A binder at this site had to cover greasy helical surface while accommodating the charged side chains around it. The target was a tetratricopeptide repeat protein from Prevotellaceae, and the binder a nanobody, numbered sequentially along its chain.

Target sequence: MKLFRNLFRKKERKEPEVTVAEHERPIFEGQEAATEESAQTAESSDSLLDTFNRLQQQADKSPEDTDLLLRMAEIAYQLKDYVAMQDACEKAIVVDNRLLRAYHLYAQACSAQHDTINAIAMSTKAIMLLEEQDTAYPSAAELYRLRGQQLMLVGDKAGAETDMKKMLQLDSSAARQVSGDFEAEGRD

Starting nanobody: QVQLQESGGGLVQAGGSLRLSCAASGRTSNIDVMGWYRQAPGKERELVATIFDNGYTVYADSVRGRFTIARDNAKNTVYLQMNSLNPEDTAVYYCNAQSTLRGGGANPTYWGQGTQVTVSS

Predicted structure:
Amino acid sequence: MKLFRNLFRKKERKEPEVTVAEHERPIFEGQEAATEESAQTAESSDSLLDTFNRLQQQADKSPEDTDLLLRMAEIAYQLKDYVAMQDACEKAIVVDNRLLRAYHLYAQACSAQHDTINAIAMSTKAIMLLEEQDTAYPSAAELYRLRGQQLMLVGDKAGAETDMKKMLQLDSSAARQVSGDFEAEGRD
Amino acid sequence: QVQLQESGGGLVQAGGSLRLSCAASGRTSNIDVMGWYRQAPGKERELVATIFDNGYTVYADSVRGRFTIARDNAKNTVYLQMNSLNPEDTAVYYCNAQSTLRGGGANPTYWGQGTQVTVSS
Repeated sequence: MKLFRNLFRKKERKEPEVTVAEHERPIFEGQEAATEESAQTAESSDSLLDTFNRLQQQADKSPEDTDLLLRMAEIAYQLKDYVAMQDACEKAIVVDNRLLRAYHLYAQACSAQHDTINAIAMSTKAIMLLEEQDTAYPSAAELYRLRGQQLMLVGDKAGAETDMKKMLQLDSSAARQVSGDFEAEGRD
Repeated sequence: QVQLQESGGGLVQAGGSLRLSCAASGRTSNIDVMGWYRQAPGKERELVATIFDNGYTVYADSVRGRFTIARDNAKNTVYLQMNSLNPEDTAVYYCNAQSTLRGGGANPTYWGQGTQVTVSS
């Protein structure tokens, strides 16, 4: 299976203002104060769409660039264009079927569209890859939360509880690391 | 691209057992998920059990411990062993399969035509 074949392509170097994409990427922090500035919000939405379209043009020239495809998926998430998000993830998976982030983003798109079984399928694939790899995945806890929520929706409460325990274990490890960095709060 | 052929439904007394089978044919190499859903009259279709290509399983709590899903990859077939059946299990049971590779557009998902399971008290 699976060694990815090249999609096709002609590559033209992507050269672009990747920096614009970074500023408009989905950032899942409480940025509500910034979004209340209507003019800035309107420019951010137009800027996200412009960035997506430029990335699409670059992807047409370099279809094997999985970093580019993942950025497109993240921007599509902020645009709430979940079909475009899935398309970008699928293209990335065709290039690299071990790309954990692509399966995670795909599962998020499925969840947003209320496609619960496919959300479970894609998050399960991401979790398999997570458990095989030695590298930390910053969104690991969120990945288990996602599958656990979807399992609850389909009535598998035992499976959901297992995933929620994994999520809490991962969050507790991250929380302890942050606490240790901030201060040596007297555990004595 | 994928055809699903279901078998094994029928009428059974409460406390009895049935085994459903679903054979997949066609382009099955990319099917990641197979499973069973059911729909009782007047209710929405609900998940019963699924099995993923790595062996991970999902069960509705209402069937956990009574139903077992298993997959025979050599035959591209999924089975649902249903034990300790009760009248609440009466429904049309549908096989489902999903593939992750589709080349754009919606995710390919495939359904069987359904098989009736009736549990009499």

All structures and binding changes here were computed, reflecting a model's assessment of each interface rather than measurement. Each candidate was built on, and compared with, the best design so far, the template.

The first candidate swapped N to I at position 54 and Y to D at position 56, in CDR2. N54 had rested against the target's M128, and Y56 against its T124 and R147. With both swaps made, predicted recognition deteriorated sharply. I54 still met M128, but D56 kept only T124, probably too short to replace the ring against R147, although either swap could have been responsible.

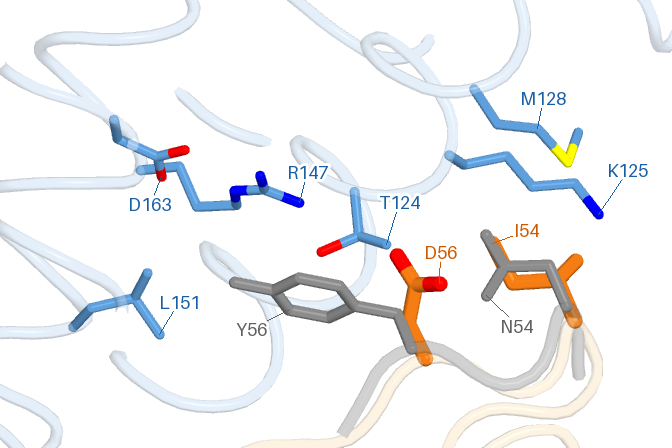
N54I and Y56D near the target's T124, M128 and R147, with old side chains gray, new ones orange and target residues blue. These views use one predicted model apiece and draw its polar contacts as dashes; the discussion ignores those that don't recur across predictions.

In CDR3, R to D at position 102 came with N to G at position 107. R102 had formed salt bridges with the target's D87 and E90, and N107 a hydrogen bond with its Y106. This variant's modelled engagement faded. The pose shifted and neither new residue held a steady contact. An acid facing acids was a likely liability, though the lost hydrogen bond may also have counted.

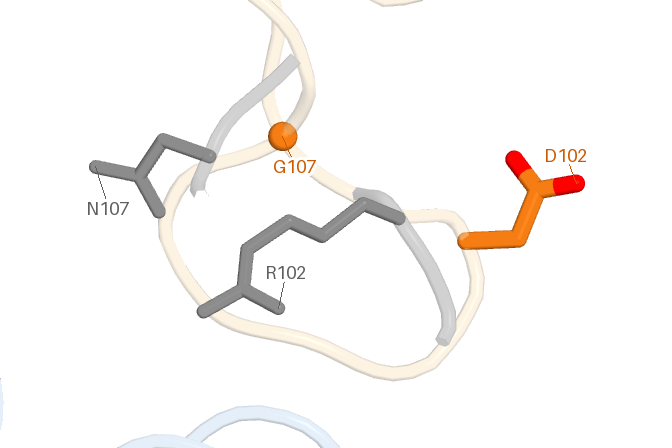
R102D and N107G, with the old binder laid onto the new pose.

Next came T to H at position 57 and V to Y at position 58. T57 had grazed the target's D156, while V58 sat against L151 and D156. The pair greatly decreased predicted affinity. No reliable pose emerged, so crowding by the larger rings was only a guess.

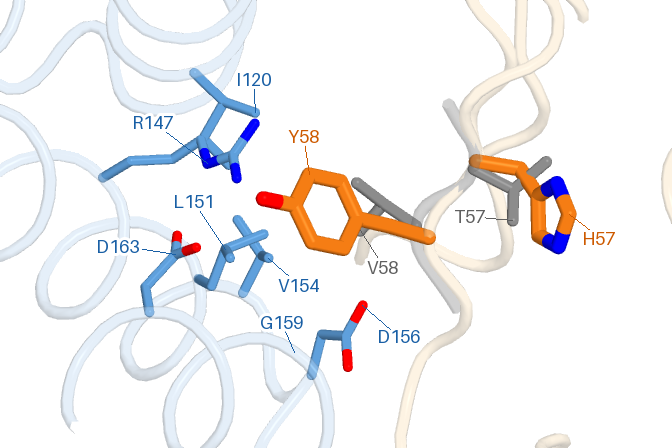
T57H and V58Y laid onto the earlier pose, near the target's L151, V154 and D156.

Y to S at position 56 removed, on its own, the ring lying against the target's T124 and R147. Expected affinity slipped. Serine only brushed T124 and M128, suggesting that the broad aromatic face supplied packing that a small hydroxyl side chain could not.

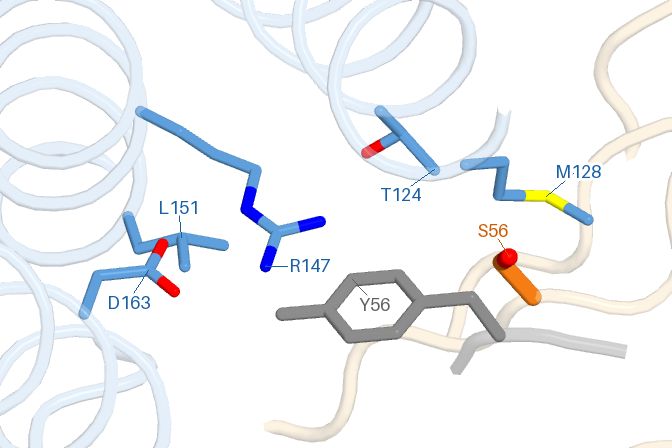
Y56S near the target's T124, M128 and R147.

Y to E at position 56 was paired with T to K at position 57, the residues beside the target's T124 and R147 and its D156, respectively. Predicted recognition deteriorated badly. The model found no dependable pose. Although the charges looked complementary on paper, every candidate lacking Y56 had fared worse, which pointed to the ring.

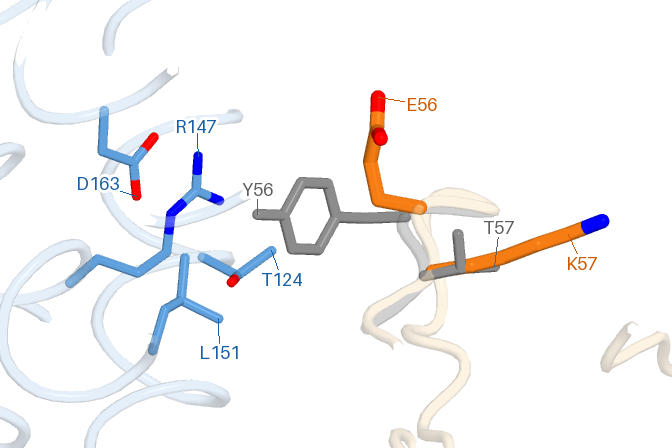
Y56E and T57K laid onto the earlier pose, near the target's T124, R147 and L151.

F to N at position 52 replaced the ring covering the target's I120 and A121. Modelled engagement fell steeply. The complex could not be placed with confidence, plausibly because a small polar amide was a poor cover for that nonpolar patch.

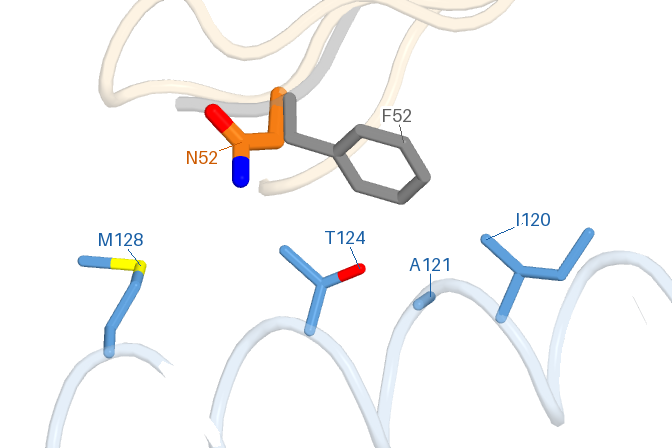
F52N laid onto the earlier pose, near the target's I120 and A121.

Q to Y at position 98 changed a CDR3 residue that leaned on the target's I117. This left predicted affinity essentially unaltered. In a shifted pose, tyrosine kept I117 and hydrogen-bonded to N118, but the added contact brought no evident benefit, and the starting design remained the template.

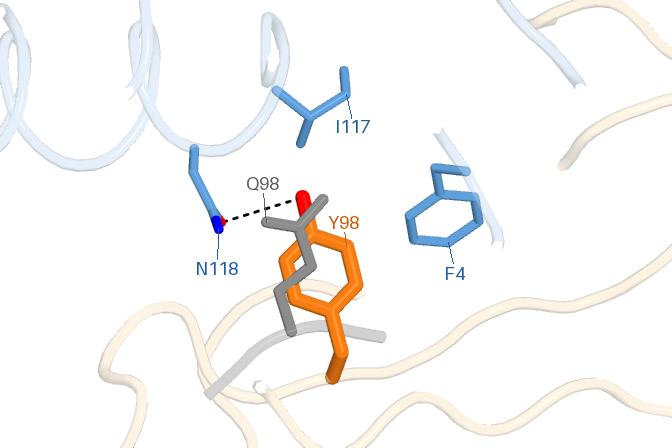
Q98Y near the target's I117 and N118.

Another candidate combined F to Y at position 52, over the target's I120 and A121, with V to H at position 58, against its L151 and D156. Expected affinity dropped a long way. Y52 left I120 for A121 and T124. H58 kept L151 and hydrogen-bonded to D156, but the binder's Y59 lost its backbone bond to that aspartate. Either more polar, bulkier side chain could have disturbed the fit.

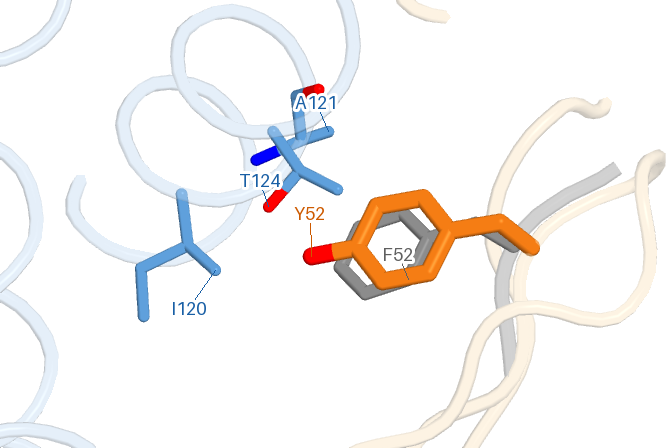
F52Y near the target's I120, A121 and T124, with the old binder laid onto the new pose.

G to D at position 103 altered a CDR3 residue that just skimmed the target's E90. With this swap, predicted recognition improved, and the candidate became the template. D103 had no steady partner, so the contacts did not explain the gain. Replacing glycine may have restricted the loop's flexibility.

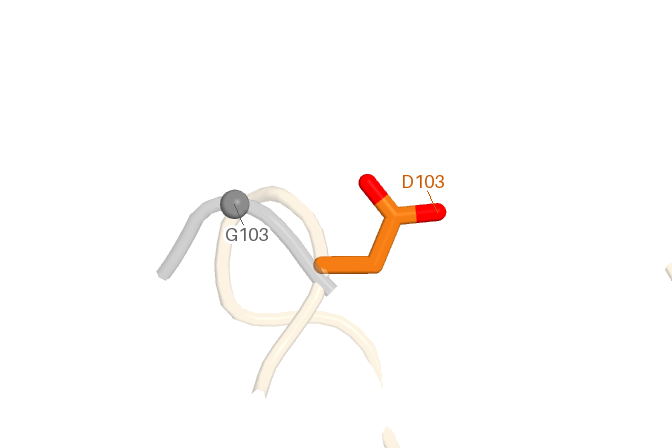
G103D, with the old binder laid onto the new pose.

Q to R at position 98, beside the target's I117, was tried with P to Y at position 108, which had no steady contact. Modelled engagement intensified, and both swaps entered the template. R98 retained I117, hydrogen-bonded to N118 and formed a salt bridge with the target's D115, while Y108 stayed unengaged. Since tyrosine at 98 had reached N118 without benefit, the charge pair was an attractive explanation, but a loop effect from losing proline could not be excluded.

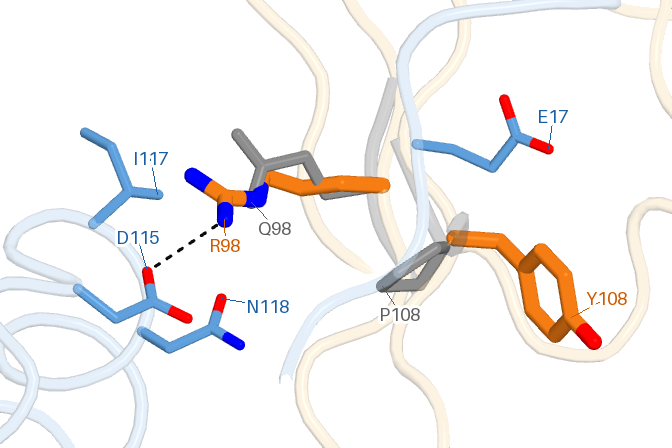
Q98R and P108Y with the target's D115, I117 and N118, the old binder laid onto the new pose.

Y to F at position 110 took the hydroxyl from a residue with no lasting target contact. Predicted affinity was much the same. Phenylalanine was equally uninvolved, and the template stood.

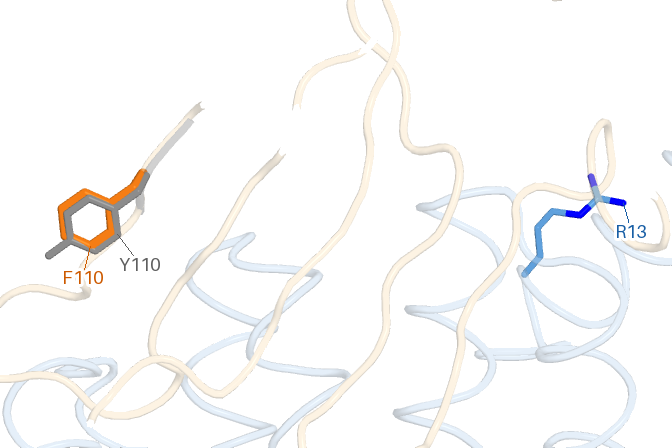
Y110F with the target's R13.

N to D at position 30 put a charge on a CDR1 residue that had no regular partner. Expected affinity was preserved. The aspartate found no partner either, and was not retained.

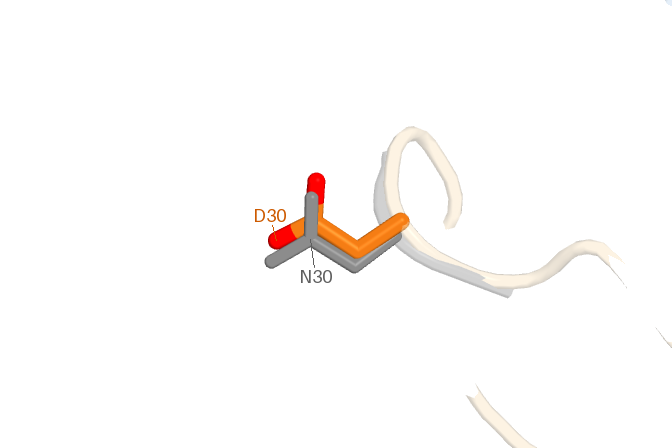
N30D in the binder's CDR1.

T to Q at position 50 accompanied Y to T at position 59. T50 had lightly touched the target's I117, and Y59's backbone had bonded to its D156. Predicted recognition deteriorated. Both contacts survived, but the pose moved, and the binder's L101 lost the target's Y106 and M122, while its T100 lost N118. These CDR2 positions may have helped set the angle at which CDR3 arrived.

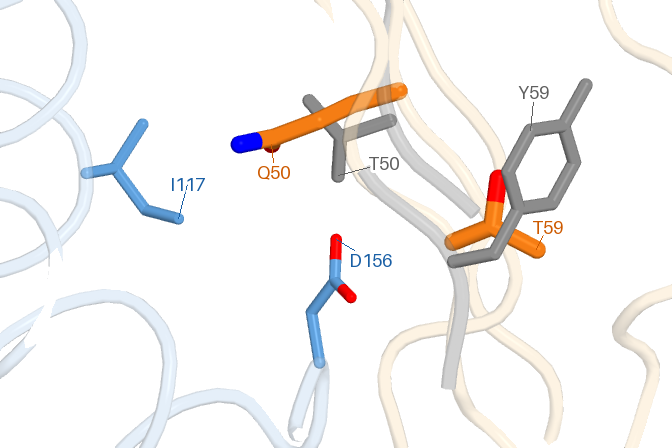
T50Q and Y59T near the target's I117 and D156.

N to D at position 30, still without a partner in the template, returned alongside N to T at position 54, next to the target's M128. Modelled engagement intensified, making this the template. In a shifted pose, T54 nestled among the target's F4, T124, K125 and M128, and D30 paired with its R13. The binder's I31 and M34 also picked up the target's N-terminal segment at L7 and F8. Because D30 alone had changed little, the compact, branched threonine probably mattered, either by itself or together with the aspartate.

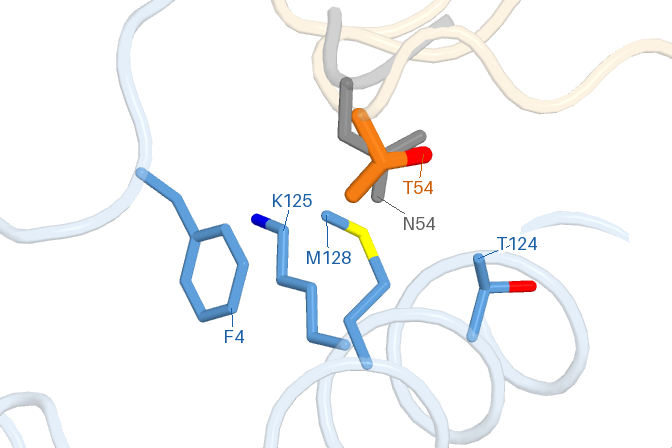
N54T among the target's F4, T124, K125 and M128, with the old binder laid onto the new pose.

S to A at position 29 came with M to V at position 34. S29's backbone had bonded to the target's N6, and M34 had lain against its L7 and F8. Together they hardly altered predicted affinity, and neither was kept. The pose shifted, A29 grazed the target's K2, V34 met F4, and the hydrogen bonds to L7 disappeared. That segment apparently allowed more than one arrangement.

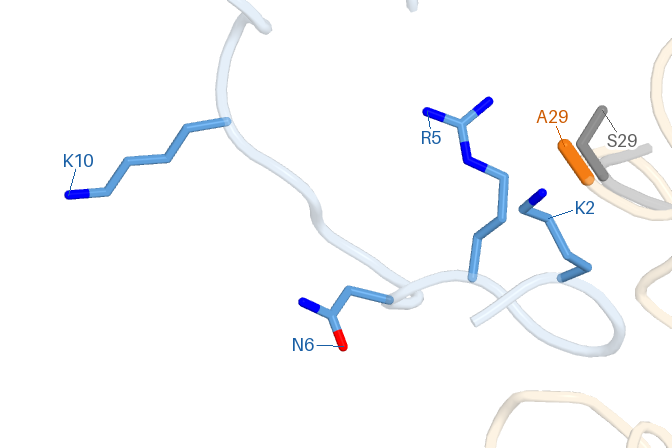
S29A near the target's K2, R5 and N6.

F to I at position 52 changed the residue now spanning the target's I117, I120 and A121. Expected affinity held, and the template stayed. Isoleucine covered I120, A121 and T124 in a shifted pose, while CDR1 contacts with the target's L7 and F8 lapsed. Set against asparagine, this suggested that position 52 needed nonpolar bulk rather than aromaticity.

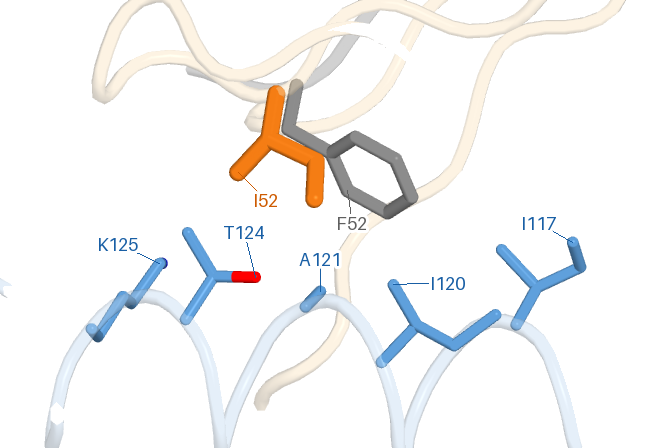
F52I near the target's I117, I120, A121 and T124.

S to M at position 29, whose backbone bonded to the target's N6, was combined with L to F at position 101, which lay on its Y106 and M122. Predicted recognition continued about as before, so the template was unchanged. M29 only brushed the target's K2, and F101 exchanged Y106 for I93, perhaps trading one hydrophobic contact for a comparable one.

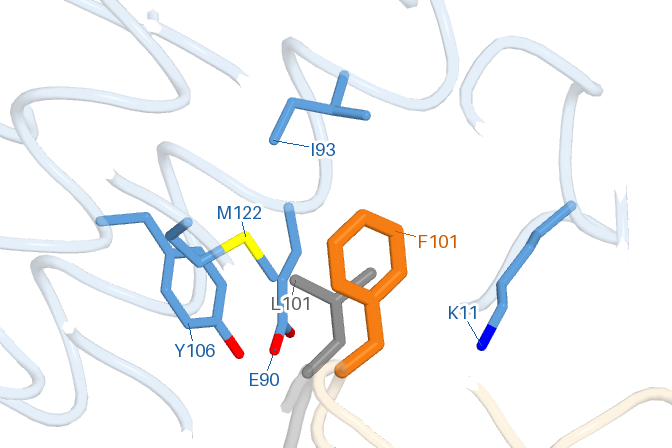
L101F near the target's I93, Y106 and M122.

S to R at position 99, marginally in touch with the target's N118, was also paired with L to F at position 101, over its Y106 and M122. Modelled engagement remained steady, and neither swap was adopted. R99 found no stable partner, F101 moved to the target's E90 and I93, and CDR1 contacts with L7 and F8 again fell away at no apparent net cost.

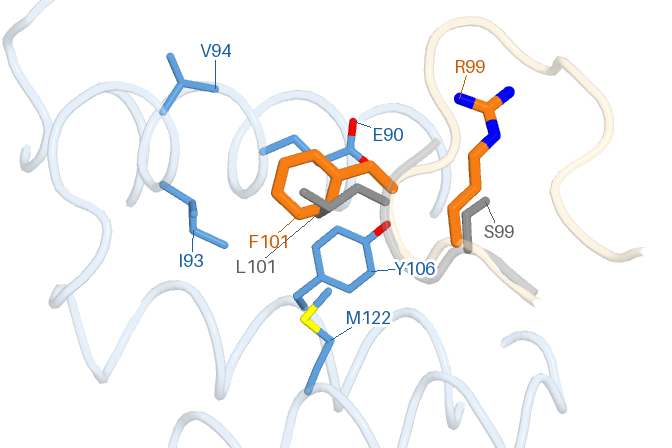
S99R and L101F near the target's E90, I93, Y106 and M122.

The best design overall carried N30D, N54T, Q98R, G103D and P108Y. Its interface was modelled confidently, and its predicted binding was far better than that of the starting nanobody.

Final sequence: QVQLQESGGGLVQAGGSLRLSCAASGRTSDIDVMGWYRQAPGKERELVATIFDTGYTVYADSVRGRFTIARDNAKNTVYLQMNSLNPEDTAVYYCNARSTLRDGGANYTYWGQGTQVTVSS

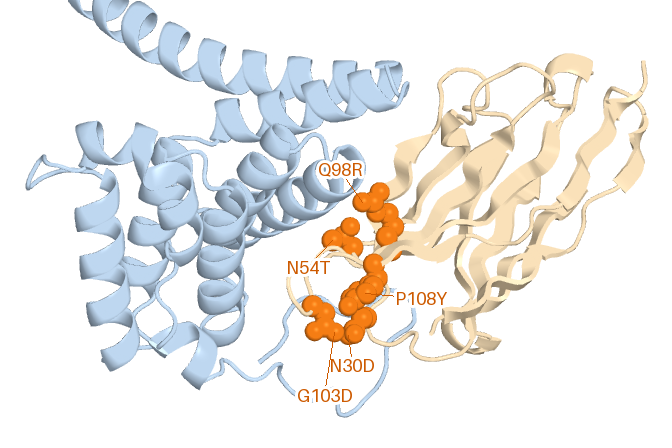
The final complex, with the target pale blue, the binder pale orange and side chains that differ from the start as orange spheres.

The predictions favored a binder anchored by CDR2 on the target's helices: a nonpolar F or I at 52 over the target's I120 and A121, tyrosine at 56 against T124 and R147, and a compact valine at 58 beside L151. Threonine at 54 was favored in company with aspartate at 30. In CDR3, they favored arginines at 98 and 102, facing the target's D115 and its D87 and E90, with L or F tolerated at 101. Aspartate at 103 helped without a steady contact, whereas the value of tyrosine at 108 remained unresolved.

They argued against a small polar residue at 52 or 56 and, on the evidence of paired swaps, against acids at 56 or 102, rings at 58, and changing 50 and 59 together. Contacts with the target's N-terminal segment came and went with little predicted consequence, making it a less dependable anchor than the helices.